A nanobody against a Clostridium endonuclease

The starting design is this nanobody: EVQLVESGGRLVRTGGSLRLSCAASGDTSSYYTMGWFRQAPGKEREVVAEILRSSGSAYHADFVKGRFTISRDNAKNTVYLQMNSLKPEDTAVYYCAAFILDRSGEATRHWGQGTQVTVSS

It sits against an endonuclease from Clostridium: MKIIIPGEPKGKARPRMSTKTGVAYTPKKTVEYENWVKECYLLTKDKKRLEGPIRADMKVFCLIPKSTSKKKREEMIKGNIRPTKKPDVDNIAKIILDSLNVIAYDDDKQIVNCCIEKWYGEEPRVELDLEEV

Backbone model:
């Protein structure tokens, strides 16, 4: 099952503590991205709820800055220059897989294999492939 | 910048039908989805139906399946919600929404003003 999530990838933010209430909270932009991931799944053609052990494969395409030279941009597209900036791949995997809890599968503990690669691309997105093992 | 203009909300009787429309204007080339959300008093806003701009793939929430149908007219940048077999529990403010990728790659949701649908017994 292949799911396309358009947009610059985000990572799971650590909960923050309100100094007034002492209650942990999640930043608004993180919540908005999580909801977007869910909607991309719901809009996926031939989507299936997965019941067994799952393999998750992710390709993450980060936006190439507009100020990038033509020569450097070509190297980024070829994959010779890789992104070494935040968000970290583990945080990206966390937000994507957490977002799909309850809707694509019961719990992301069902994920027994996870591969994530970070690339540059002309169209920022995450390509997610989920299969039962 | 995209503007969303809704129309069609009104009072209808149980079992009646209603069609909502939402026209998008501005830079409509940047949106990925359009759809309908609803919010009843004291409840959270929830997705009713969404449609992908590129393929026309649609999602309908389970609580409206078989009764509501989302459709689109790409020439007019307009989406419709055909609402049949209306029930009192369908009473809510219905919001048009679009997901847009901005120039920095940020995916953001834009909302219309909402239109009131009231279903009387």
């Amino acid at each position: 099952m292949k799911i396309i999530i358009p947009g610059e990838p985000k990572g799971k933010a650590r909960p923050r503590m309100s100094t007034k209430t002492g209650v942990a909270y999640t930043p608004k932009k993180t919540v908005e991205y999580e909801n977007w991931v869910k909607e991309c799944y719901l809009l996926t053609k031939d989507k299936k709820r997965l019941e067994g052990p799952i393999r998750a494969d992710m390709k993450v395409f980060c936006l190439i800055p507009k100020s990038t030279s033509k020569k450097k941009r070509e190297e980024m597209i070829k994959g010779n220059i890789r992104p070494t900036k935040k968000p970290d791949v583990d945080n990206i995997a966390k937000i994507i897989l957490d977002s799909l809890n309850v809707i694509a599968y019961d719990d992301d503990k069902q994920i027994v294999n996870c591969c994530i690669e970070k690339w540059y691309g002309e169209e920022p997105r995450v390509e997610l492939d989920l299969e039962e093992v | 910048e995209v503007q969303l203009v809704e129309s069609g909300g009104r009072l209808v009787r149980t079992g009646g039908s209603l069609r909502l429309s939402c026209a998008a204007s501005g830079d409509t080339s940047s949106y990925y989805t359009m759809g309908w959300f609803r919010q009843a008093p004291g409840k959270e806003r929830e997705v009713v139906a969404e449609i992908l701009r590129s393929s026309g793939s649609a999602y309908h929430a389970d609580f409206v399946k078989g009764r509501f149908t989302i459709s689109r007219d790409n020439a007019k940048n307009t989406v419709y919600l055909q609402m049949n077999s209306l029930k009192p529990e369908d009473t809510a403010v219905y919001y048009c929404a679009a997901f847009i990728l901005d120039r920095s790659g940020e995916a953001t949701r834009h909302w219309g003003q909402g239109t009131q649908v009231t279903v009387s017994s």

The binder's Tyr32 and Thr33 (CDR1) and Phe99 and Ala107 (CDR3) gather around Trp36 on a target helix, while Tyr59 (CDR2) rests on target Leu42. Binder Glu106 and Arg109 form salt bridges with target Lys10 and Glu39, respectively. Numbering runs sequentially along each chain, without an antibody scheme. Every structure here is modelled, and every verdict on binding is a prediction rather than a measurement.

1. Is the L101T variant predicted to be the better binder? No, it is predicted to be worse than the start, which remains the incumbent. Leu101 in CDR3 only grazes target Gly7, yet with threonine the binder has no reliable placement. A small polar side chain may suit this spot poorly, though so faint a contact explains little.

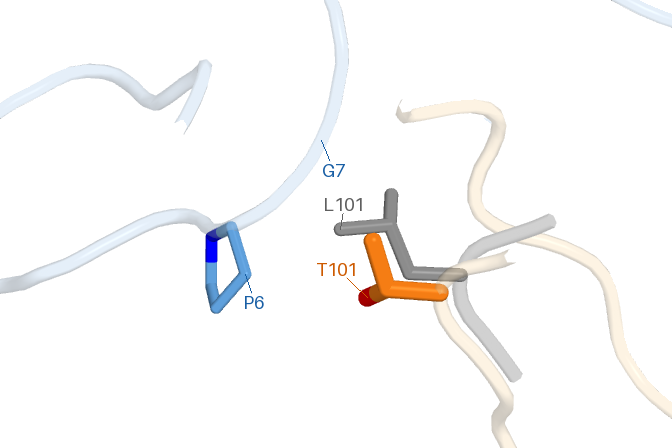
L101T is shown beside target Pro6 and Gly7, with the old side chain gray, the new one orange and target residues blue. Only one of the repeated predictions is pictured each time, with dashes for its possible hydrogen bonds; the description keeps to bonds found in a majority of the models.

2. Does S57L/R109Y give better affinity than the incumbent has? No, predicted affinity is far poorer. Ser57 in CDR2 just brushes target Leu43, whereas Arg109 in CDR3 pairs with target Glu39. The variant finds no convincing pose. Losing the salt bridge is a plausible cause, but the two changes are not tested apart.

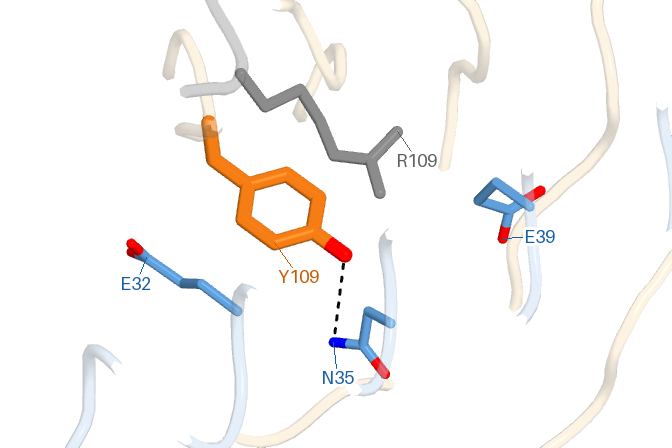
R109Y is shown with target Glu32, Asn35 and Glu39.

3. Would ordering I100T give you a better binder? Yes, it is predicted to, and this variant becomes the incumbent. Neither isoleucine nor threonine at this CDR3 position keeps a contact with the target, but binder Leu52 now packs against target Leu43. The benefit may be indirect, through how the loop settles.

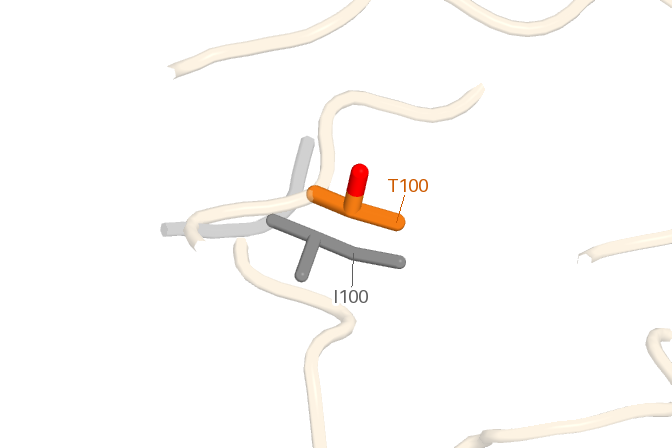
I100T is shown, with no target residue near enough to draw.

4. Does L52F strengthen or weaken the complex? It greatly weakens the modelled complex. Leu52 in CDR2 makes a hydrophobic contact with Leu43 on the target helix, and with phenylalanine the binder's position becomes uncertain. The larger, rigid ring probably does not fit the space.

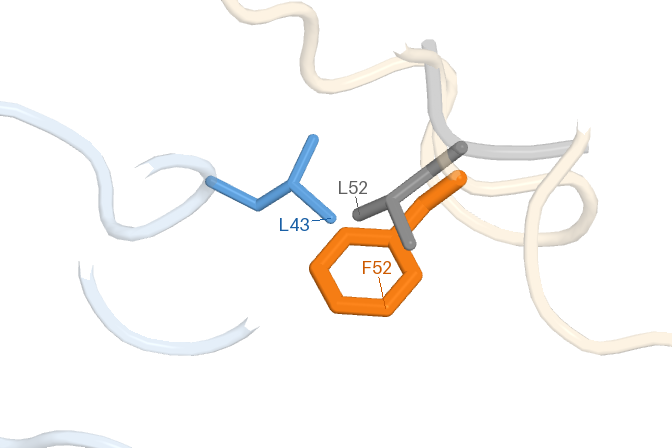
L52F is shown with target Leu43.

5. Should the L101V variant bind worse than the incumbent? No, it is expected to bind about as well, and leucine stays. Leu101 now lies against target Pro6, while valine touches both Pro6 and Gly7. A smaller aliphatic side chain seems to cover this patch adequately.

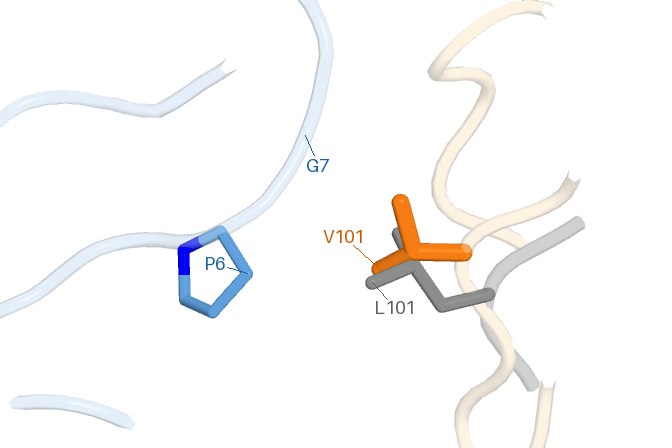
L101V is shown with target Pro6 and Gly7.

6. Is Y32A/E106R deleterious to binding? Yes, it is predicted to be severely so. In the incumbent, Tyr32 packs against target Pro6 and Trp36, and Glu106 in CDR3 forms salt bridges with target Lys10 and Lys29. Alanine removes the ring, arginine reverses the charge, and no dependable pose remains. Either change could be responsible.

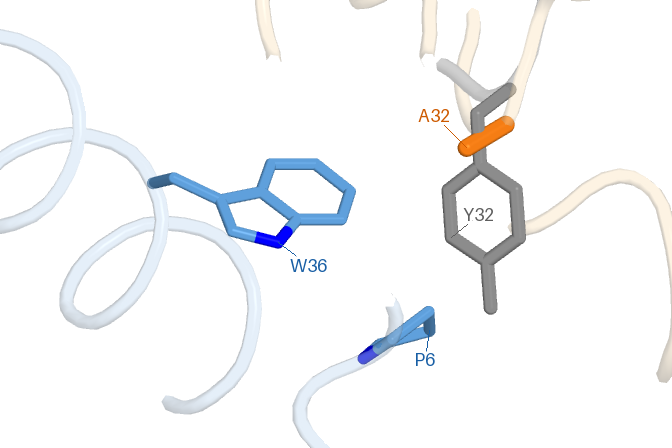
Y32A is shown with target Pro6 and Trp36.

7. Is the T33Y/E106T variant predicted to be the better binder? No, it is predicted to be far worse, and it cannot be placed with confidence. Thr33 sits against target Trp36 and Leu43, where tyrosine may be crowded. Threonine at 106 also lacks the charge that pairs with the target's lysines, so the cause is unresolved.

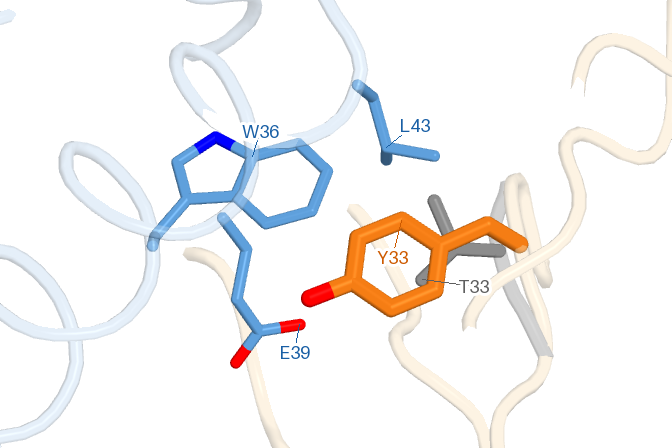
T33Y is laid onto the earlier design's pose, beside target Trp36, Glu39 and Leu43.

8. Does Y59W/L101Q improve on the incumbent's affinity? No, computed affinity is far poorer, with no settled pose. Tyr59 rests on target Leu42 and Lys47, and Leu101 on target Pro6. Tryptophan may be too bulky for the first site, or glutamine too polar for the second.

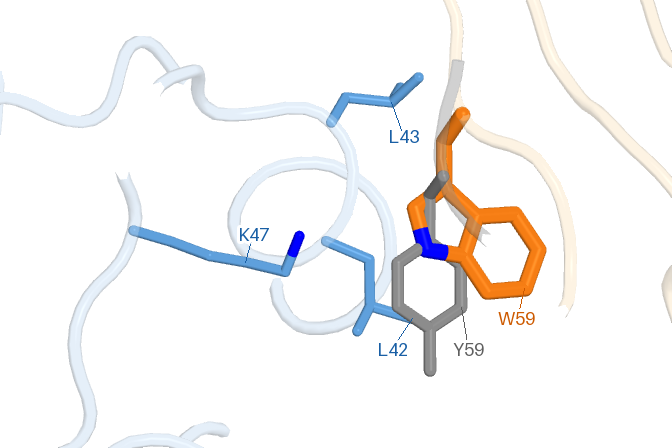
Y59W is shown with target Leu42, Leu43 and Lys47.

9. Would ordering L101S give you a better binder? No, the prediction is a worse one. Leucine's packing on target Pro6 disappears, and serine makes no lasting contact in its place. Together with the threonine result, this suggests that the position needs nonpolar surface.

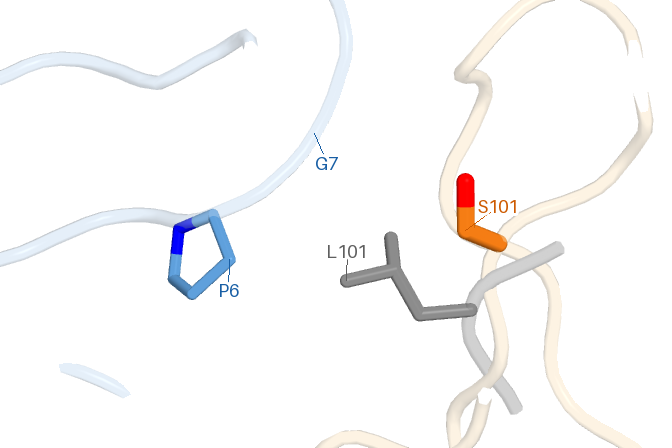
L101S is shown with target Pro6 and Gly7.

10. Does L101F strengthen or weaken the complex? It is predicted to weaken it. Phenylalanine keeps target Pro6 and also reaches Gly7 and Trp36, but binder Ala107 loses its own contact with Trp36. The ring may displace its neighbour, so touching more of the target need not mean fitting better.

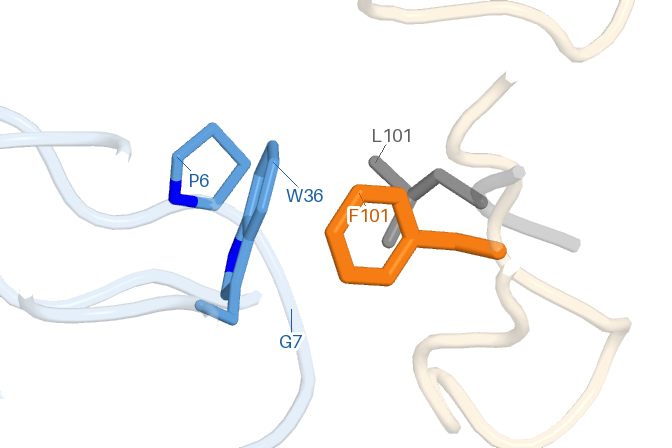
L101F is shown with target Pro6, Gly7 and Trp36.

11. Should the S57E/F99I variant bind worse than the incumbent? No, it is expected to bind better, and both changes are carried forward. Ser57 only skims target Leu43 and Lys45, whereas glutamate packs against Lys45, perhaps helped by their opposite charges. Isoleucine at 99 keeps phenylalanine's contact with target Trp36 but not with Glu39. The pose shifts as well: binder Leu101 reaches Trp36, and Ala107 gains packing and a backbone hydrogen bond with target Val31. In exchange, binder Thr33 leaves Trp36, Glu50 stops packing on the like-charged Glu39, and Gly105 loses its backbone hydrogen bond to target Glu8. Neither change can take the credit alone.

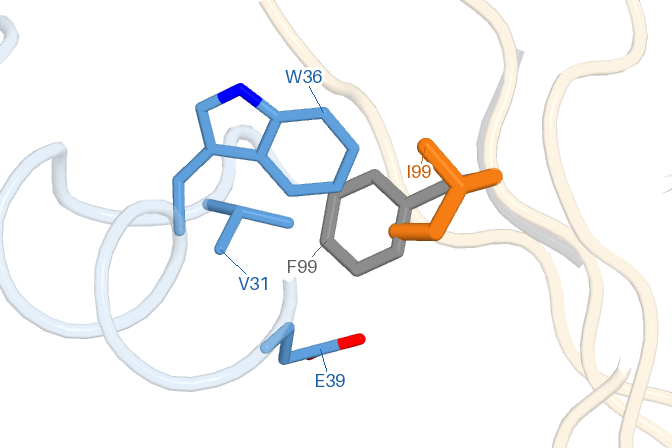
F99I is shown with the old binder laid onto the new pose, beside target Val31, Trp36 and Glu39.

12. Is Y31I deleterious to binding? No, it is predicted to be advantageous, and the variant becomes the incumbent. Neither tyrosine nor isoleucine at this CDR1 position touches the target consistently, so the contacts do not explain the gain.

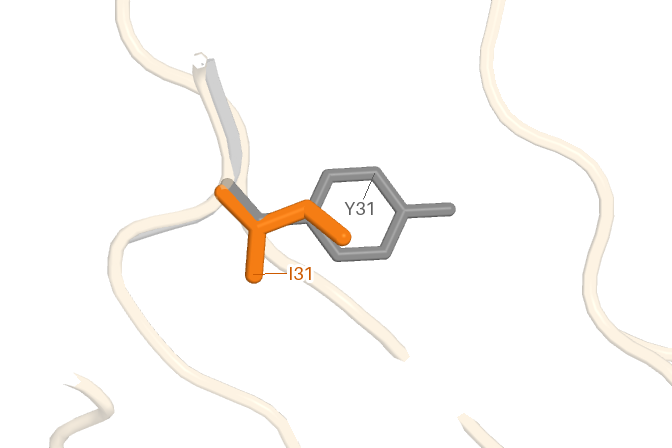
Y31I is shown, with no target residue near enough to draw.

13. Is the A107D/R109E variant predicted to be the better binder? No, it is predicted to be far worse, and its pose is unreliable. Ala107 nestles against target Val31 and Trp36, while Arg109 pairs with target Glu39 and shares a backbone hydrogen bond with Lys29. Aspartate would bring charge into a hydrophobic patch, and glutamate would face another acid. Either could upset the interface.

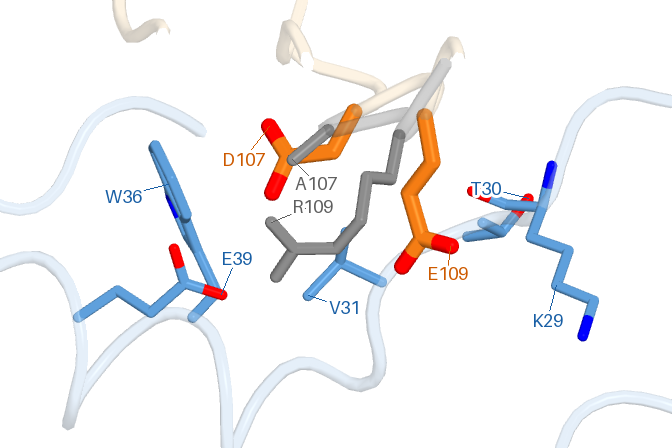
A107D/R109E is laid onto the earlier design's pose, beside target Lys29, Thr30, Val31, Trp36 and Glu39.

14. Does Y59F/R109W give better affinity than the incumbent has? No, modelled affinity is far poorer, and no clear pose emerges. Phenylalanine keeps the ring with which Tyr59 can pack on target Leu42, but tryptophan cannot form Arg109's salt bridge to Glu39. That makes position 109 the likelier cause, though the lost hydroxyl at 59 may also matter.

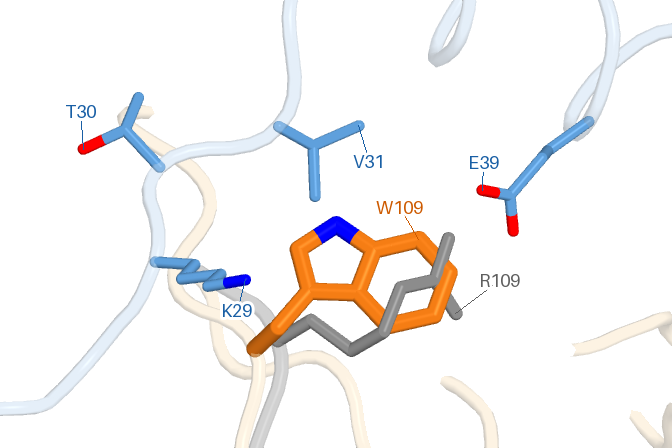
R109W is laid onto the earlier design's pose, beside target Lys29, Thr30, Val31 and Glu39.

15. Would ordering T33L give you a better binder? No, the prediction is an equivalent one, so threonine stays. Thr33 now only brushes target Leu43. Leucine reaches target Trp36, and binder Tyr59 gains packing on Leu43, but these extra hydrophobic contacts bring no evident advantage.

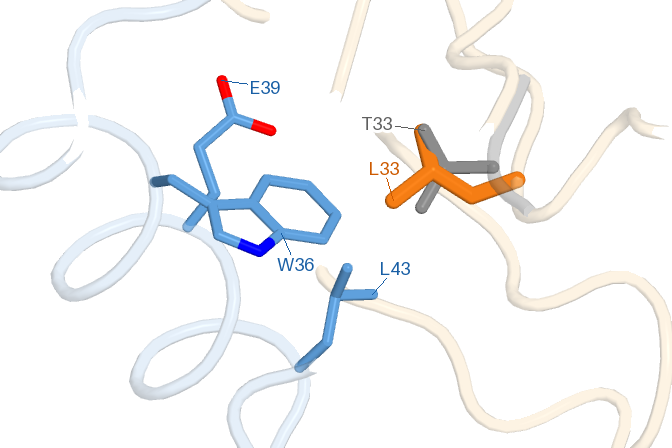
T33L is shown with target Trp36, Glu39 and Leu43.

The best design overall comes from trial 12 and carries Y31I/S57E/F99I/I100T. It is predicted to bind far better than the start, with a confidently modelled interface.

Its sequence is: EVQLVESGGRLVRTGGSLRLSCAASGDTSSIYTMGWFRQAPGKEREVVAEILRSSGEAYHADFVKGRFTISRDNAKNTVYLQMNSLKPEDTAVYYCAAITLDRSGEATRHWGQGTQVTVSS

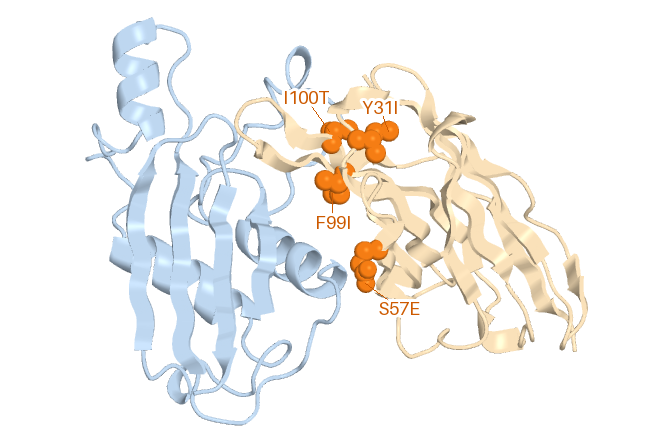
The final complex is shown with the target pale blue, the binder pale orange and the side chains that differ from the start as orange spheres.

What does this target want from a binder? The predictions favor a snug hydrophobic cluster around target Trp36 and Pro6, built from the binder's aromatic Tyr32, aliphatic Ile99, small Ala107, and leucine or valine at 101. Nearby, binder Leu52 and Tyr59 cover target Leu43 and Leu42, and Glu57 lies against target Lys45.

They also favor complementary charges in CDR3: an acid at 106 for target Lys10 and Arg14, and arginine at 109 for target Glu39, although these positions are only changed alongside others. Backbone hydrogen bonds join binder residues 107 and 109 to target Val31 and Lys29. Binder Thr108 and His110 rest on target Lys28, and Arg103 reaches target Leu63, Ile64 and Lys66. Ile31 and Thr100 are preferred even without steady contacts.

The predictions argue against small polar side chains at 101 and against phenylalanine at 52 or 101. With less certainty about the individual causes, they also discourage removing the ring at 32, putting a charge at 107, and erasing or reversing the charges at 106 and 109.